Designing a nanobody against a Paenibacillus acyl carrier protein

The binder covers a helical face of the acyl carrier protein from Paenibacillus, together with the adjoining loop and the start of another helix. This surface mixes hydrophobic side chains with glutamates. Every structure and outcome here is predicted by a model, and none has been tested experimentally.

Target: MSEQLKSQLHTLVGEIIEVDDFASDAHLSEELSIDSMMLIEIVARIEQRYQVKVAEELLPQMTSVDAIYSVVSGLLSGESEAAAGASE

Starting nanobody: QVQLVESGGGSVQAGGSLRLSCAASGSTLRIKIAGWFRQAPGKEREGVAALDNVKGSTYYANSVKGRFTVSLDNAKNTVYLQMNSLKPEDTALYYCAAYLSDLSGGSSSEVSLYWGQGTQVTVSA

This is the structural model for those sequences.
């Protein structure tokens, strides 16, 4: 799940910024010149593929593929933990 | 209560023009970042154009550059997509998506991305 998720996110980001080979820790805005509009496209695809909601307050944290992975992992884990918590 | 409502879709001949509108309902909601997306049958949804009202920047997919223009009317809280020189390949269901700010509670920190229902654009050869 986690390695597959990071690989999926790397590919997704690469498709939107039209770059195939970049480090997962590369800073998207400073090194890869993405803008807020490309970030919205990334968010839109993430929400569609993983069925999560990405709050606007999370956008400043989504600075690299690694950071996006941490955000998405948290969203997915929070949903699973919430469901598990209901069984307490 | 909060809704994005698209309008302006329809059928047009190739070479024609259409102007799509996306209005956010609610007196306290402000469009901060908005985008237009489209989905053709059998394809994934793709980004078409976007506007960042905070930075004042715009983005266009390569396939629409020079033909489409995105704009925002802050007074009407409405995002537009002016579509010129339309091609059959532009045929799709067009969606508006936006981050909105709700000021009624005094905080905007947890605004999520809202989606419209979509408006069909059909371009005949």
């Amino acid at each position: 799940m986690s390695e597959q998720l990071k690989s999926q996110l790397h590919t997704l980001v690469g498709e939107i910024i039209e770059v195939d080979d970049f480090a997962s820790d590369a800073h998207l805005s400073e090194e890869l010149s993405i803008d807020s509009m490309m970030l919205i496209e990334i968010v839109a695809r993430i929400e569609q593929r993983y069925q999560v909601k990405v709050a606007e307050e999370l956008l400043p944290q989504m600075t690299s593929v690694d950071a996006i992975y941490s955000v998405v992992s948290g969203l997915l884990s929070g949903e699973s933990e919430a469901a598990a918590g209901a069984s307490e | 209560q909060v809704q994005l409502v698209e309008s302006g879709g329809g059928s047009v001949q190739a070479g024609g023009s259409l102007r799509l509108s996306c209005a956010a309902s609610g007196s306290t909601l402000r469009i901060k970042i908005a985008g237009w997306f489209r989905q053709a049958p059998g394809k994934e949804r793709e980004g078409v154009a976007a506007l960042d009202n905070v930075k004042g920047s715009t983005y266009y997919a390569n396939s629409v550059k020079g033909r489409f223009t995105v704009s925002l009317d802050n007074a009407k809280n409405t995002v537009y997509l002016q579509m010129n020189s339309l091609k059959p390949e532009d045929t799709a269901l067009y969606y508006c998506a936006a981050y909105l700010s709700d000021l009624s509670g005094g905080s905007s920190s947890e605004v999520s991305l809202y989606w419209g229902q979509g408006t069909q654009v059909t371009v005949s050869a």

Residues are numbered sequentially along each chain, without an antibody numbering scheme. All changes are in the binder, and each design is made from and compared with the parent, the best design up to that point.

1. Y99→R and S109→E, both in CDR3, weaken predicted binding. The parent's Y99 hydrogen-bonds to the backbone of target V54 and lies against target E56 and L59, while S109 has no lasting contact. The new design cannot be placed reliably. Losing the aromatic ring is a plausible cause, but the two changes are not separated.

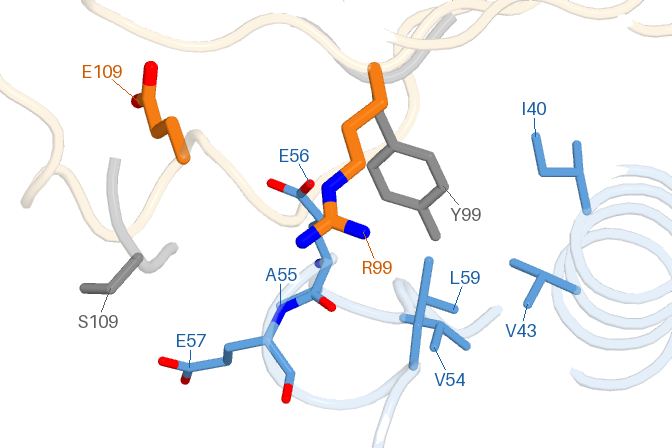
Y99→R and S109→E overlaid on the parent's pose near target V54, E56 and L59, with old side chains gray, new ones orange and target residues blue. These views use one predicted model apiece and draw its polar contacts as dashes; only those that persist from model to model count as bonds in the text.

2. With I33→L in CDR1 and S112→N in CDR3, predicted binding is stronger. Leucine keeps isoleucine's hydrophobic contact with target I40. S112 grazes the target from K53 to E56, and N112 grazes only K53 and A55. These small differences do not explain the gain. Both changes are carried forward.

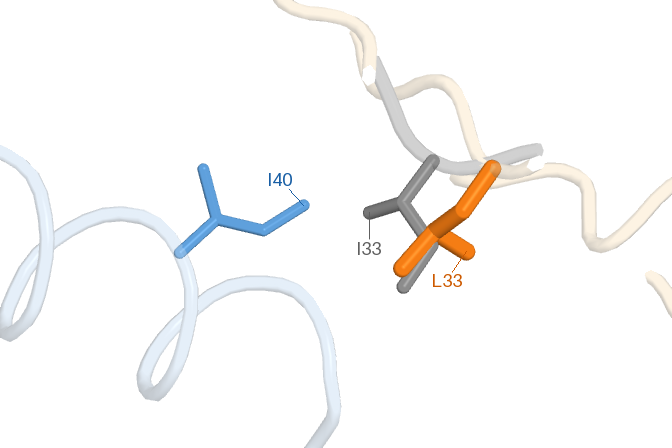
I33→L beside target I40.

3. Predicted binding is much weaker with Y59→Q in CDR2 and L113→A in CDR3. Y59 only brushes target S36, but L113 rests on a hydrophobic patch formed by target I40, V43 and A44. No dependable pose emerges, possibly because alanine is too short to cover that patch.

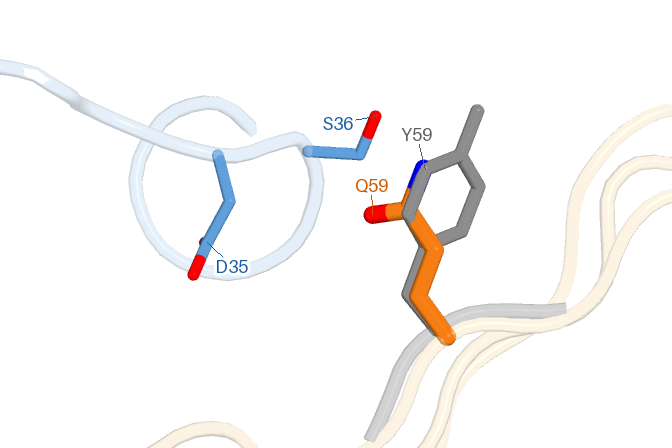
Y59→Q overlaid on the parent's pose near target D35 and S36.

4. L33→Y, together with the reversion N112→S, gives weaker predicted binding. Tyrosine gives up leucine's contact with target I40 and only skims E56, while S112 remains at the margin. Binder F37 also leaves I40, moving to target A44. Uncovering I40 may be the cost, although the reversion could contribute.

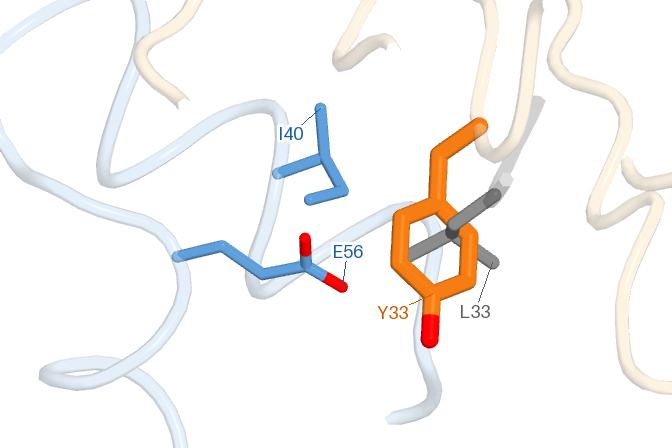
L33→Y with target I40 and E56.

5. Y59→A and L113→F make predicted binding much weaker. The light contact of Y59 with target S36 seems little to lose, whereas L113 sits against target I40, V43 and A44. Phenylalanine is also hydrophobic, but its rigid ring may fit poorly there. The pose is too uncertain to confirm this.

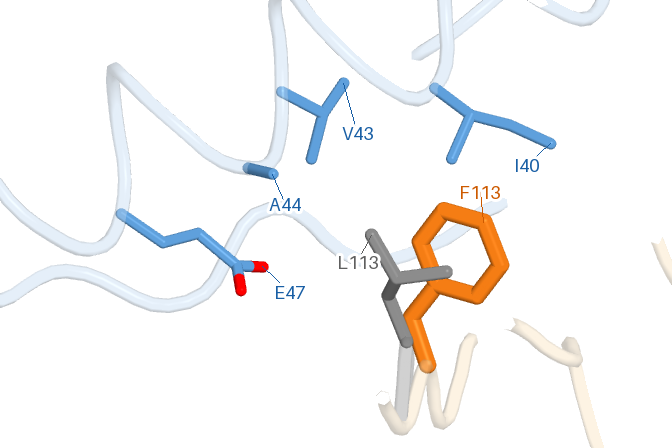
L113→F overlaid on the parent's pose with target I40, V43, A44 and E47.

6. Combining Y99→N with L113→E also leaves predicted binding much weaker, with no reliable pose. Asparagine removes the ring that covers target E56 and L59. Glutamate would put a negative charge on the hydrophobic patch, close to target E47. Either could be enough.

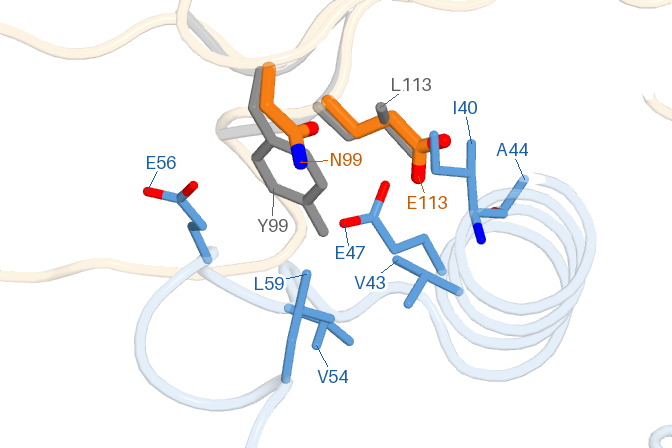
Y99→N and L113→E overlaid on the parent's pose with target I40, V43, A44, E47, E56 and L59.

7. For A50→T in CDR2 and Y99→P, predicted binding is much weaker. A50 lies against target M37, where a branched side chain may be crowded. Proline lacks the reach and hydroxyl of Y99 and restricts the CDR3 backbone. The model finds no convincing placement, so both explanations remain tentative.

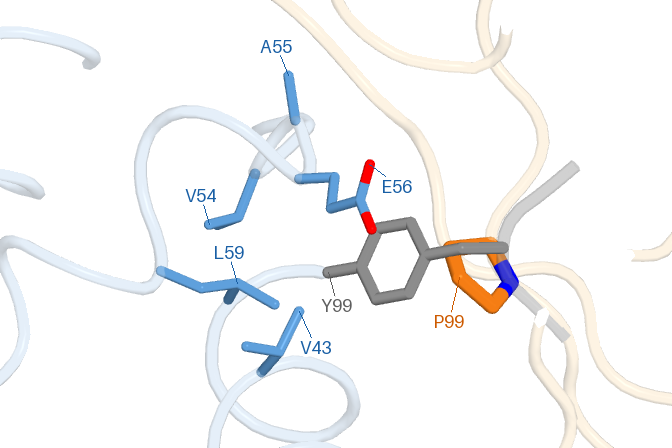
Y99→P overlaid on the parent's pose near target V54, E56 and L59.

8. S101→K in CDR3 strengthens predicted binding. Neither serine nor lysine keeps a contact with the target, so the contacts offer no explanation. A positive charge may suit this acidic protein at a distance. K101 joins the parent.

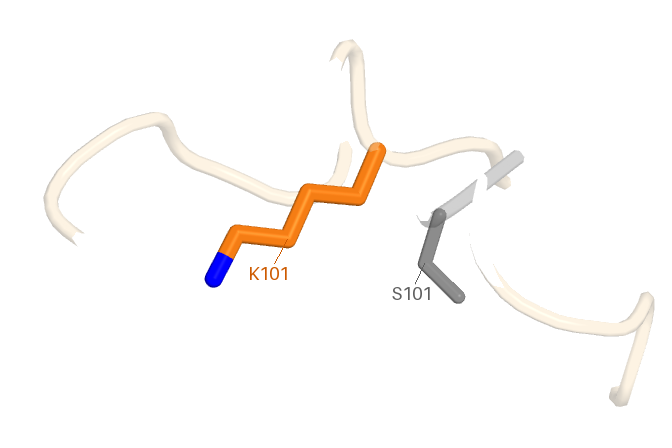
S101→K, with no target residue near enough to be drawn.

9. With Y99→H and V111→R in CDR3, predicted binding is much weaker. In the parent, Y99 bonds to target V54 and touches A55, E56 and L59, while V111 rests on E56 and forms a backbone-to-backbone hydrogen bond with it. The new pose is unresolved. Histidine is smaller than tyrosine, and arginine may be too bulky here despite the nearby glutamates.

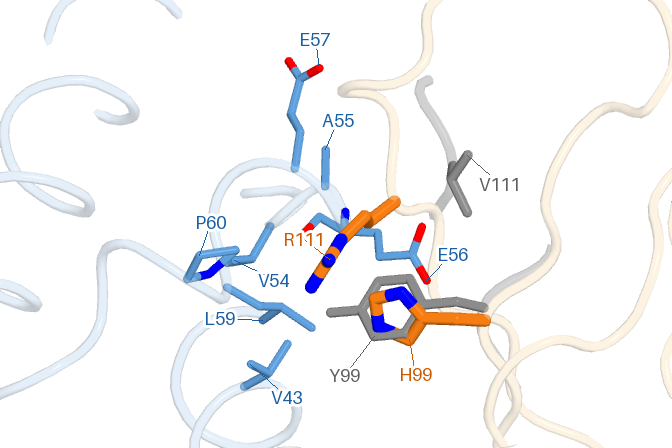
Y99→H and V111→R overlaid on the parent's pose with target V54, A55, E56, E57 and L59.

10. Y59→G and V111→S give stronger predicted binding. S111 keeps the backbone bond to target E56 and adds a second hydrogen bond to that residue, which may favor a small polar side chain here. Glycine gives up the contacts Y59 makes in this parent with target D35 and S36, and binder E44 loses a salt bridge to target R45. Y59 thus appears dispensable, pointing toward position 113 as the problem in designs 3 and 5. Both changes are kept.

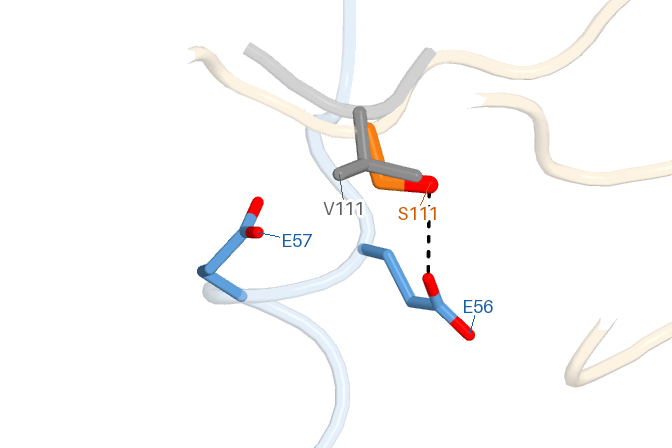
V111→S beside target E56 and E57.

11. Three CDR3 changes, Y99→F, E110→P and N112→Y, make predicted binding stronger. F99 loses the hydrogen bond to target V54 and the contact with A55, but keeps E56 and L59 and reaches hydrophobic V43. Y112 lies along target K53, V54 and A55, a loop that asparagine only grazed. P110 touches A55 more lightly than glutamate did, and S111 loses its extra bond to E56. Broader hydrophobic coverage may outweigh the lost bonds, though no single change can be credited. All three pass to the parent.

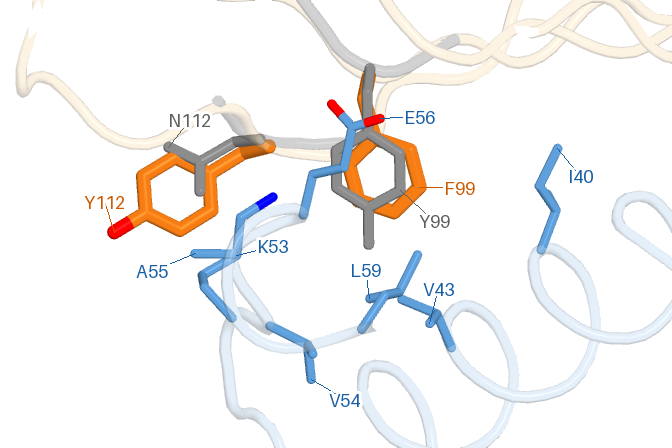
Y99→F and N112→Y with target V43, K53, V54, A55, E56 and L59.

12. Predicted binding is weaker after Y112→F. The ring still lies along target K53, V54 and A55, and binder K32 gains packing against target E56. The tyrosine hydroxyl seems to help, but the contacts do not show how.

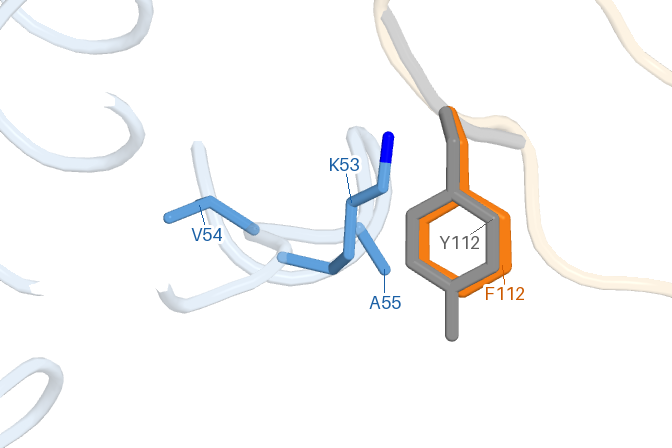
Y112→F against target K53, V54 and A55.

13. L113→F on its own makes predicted binding much weaker. The ring touches target I40, V43 and A44, as leucine does, and extends to E47. Elsewhere, binder F37 shifts from target M37 to E41 and A44, binder R45 loses its salt bridge to target E41, and Y112 leaves target V54. The larger side chain probably pushes the binder out of its close fit.

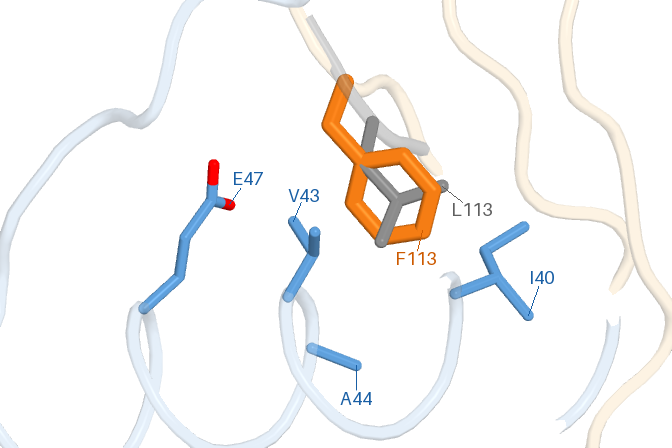
L113→F with target I40, V43, A44 and E47.

14. Reverting with F99→Y and S111→V weakens predicted binding. Y99 regains the hydrogen bond to target V54 but loses V43. V111 keeps the backbone bond to target E56 and drops the bonds that the parent's S111 makes to E57. The contacts of binder F37, R45 and Y112 lost in design 13 go here too. The restored hydrogen bond apparently does not compensate.

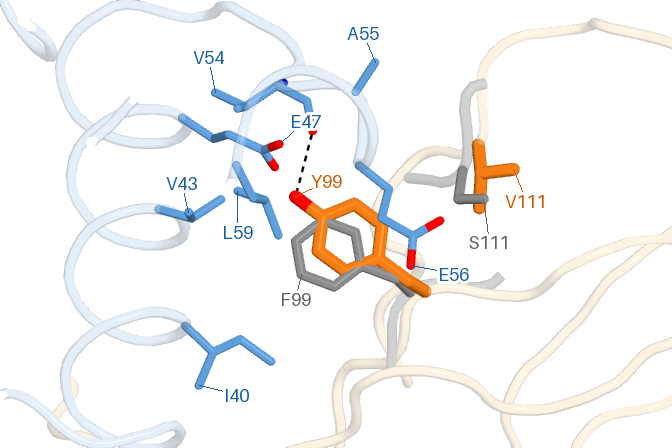
F99→Y and S111→V with target V43, V54, A55, E56 and L59.

15. A97→H and Y112→H, both in CDR3, leave predicted binding much weaker. A97 just reaches target I40, and histidine adds only a glancing contact with A44. H112 retains target A55 but loses K53 and V54. Binder L113 also comes off target I40, and the salt bridge from binder R45 breaks. Crowding at 97 and poorer loop coverage at 112 may both contribute.

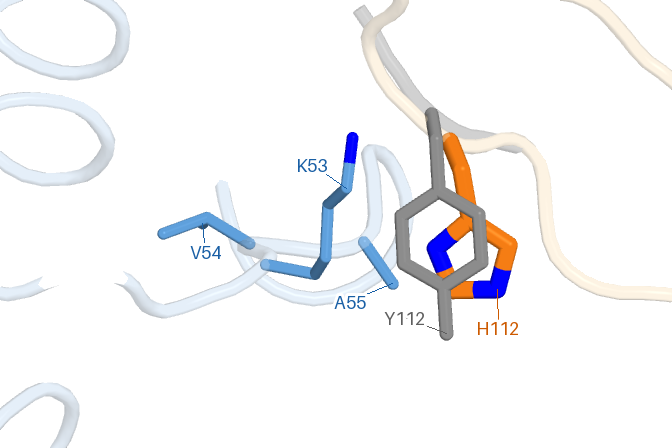
Y112→H beside target K53, V54 and A55.

16. F99→Y with S111→T gives weaker predicted binding. Threonine preserves serine's bonds to target E56 and E57, while Y99 again trades target V43 for the bond to V54. Binder F37, R45 and Y112 lose the same contacts as in design 14. Since keeping the E57 bonds does not prevent the decline, the tyrosine is a suspect, though both designs also put a branched side chain at 111.

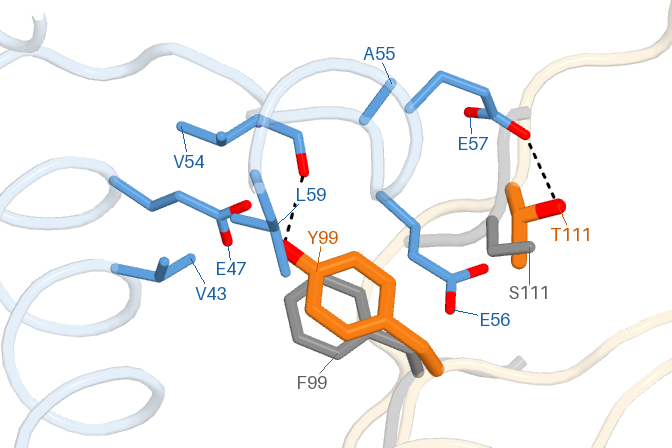
F99→Y and S111→T with target V43, V54, E56, E57 and L59.

Design 11 is the best overall, with a confidently modelled interface and much stronger predicted binding than the start. It carries I33→L, Y59→G, Y99→F, S101→K, E110→P, V111→S and S112→Y.

Final sequence: QVQLVESGGGSVQAGGSLRLSCAASGSTLRIKLAGWFRQAPGKEREGVAALDNVKGSTGYANSVKGRFTVSLDNAKNTVYLQMNSLKPEDTALYYCAAFLKDLSGGSSSPSYLYWGQGTQVTVSA

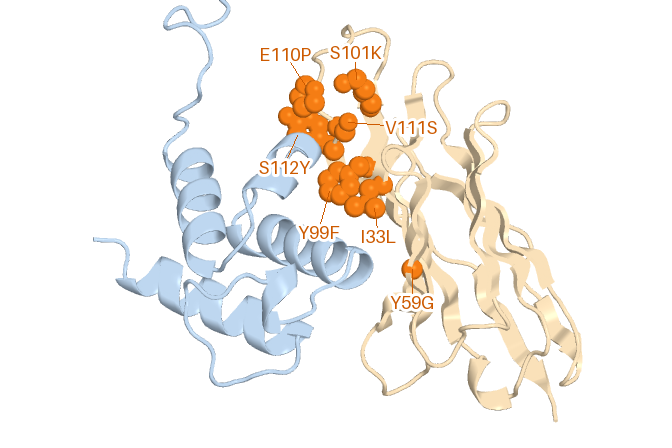
The final complex, with the target pale blue, the binder pale orange and side chains that differ from the start shown as orange spheres.

The predictions favor a binder that covers the target's hydrophobic patch without crowding it. Leucine at 113 fits target I40, V43 and A44, supported by L33 on I40 and the framework residues F37 and W115. Position 99 suits an aromatic ring, with phenylalanine spanning target V43, E56 and L59, and position 112 suits tyrosine along the target's K53–A55 loop.

Polar contacts border this core. Binder K32 and R45 form salt bridges with target E56 and E41 respectively, and a small serine at 111 hydrogen-bonds to the E56 backbone and to E57. Lysine at 101 helps without direct contact, and position 59 needs no large side chain.

The clearest changes to avoid are phenylalanine at 113 and removal of the hydroxyl at 112. Alanine or glutamate at 113, tyrosine at 33, histidine at 97 or 112, and arginine, asparagine, proline or histidine at 99 also appear only in designs with weaker predicted binding, though always alongside another change.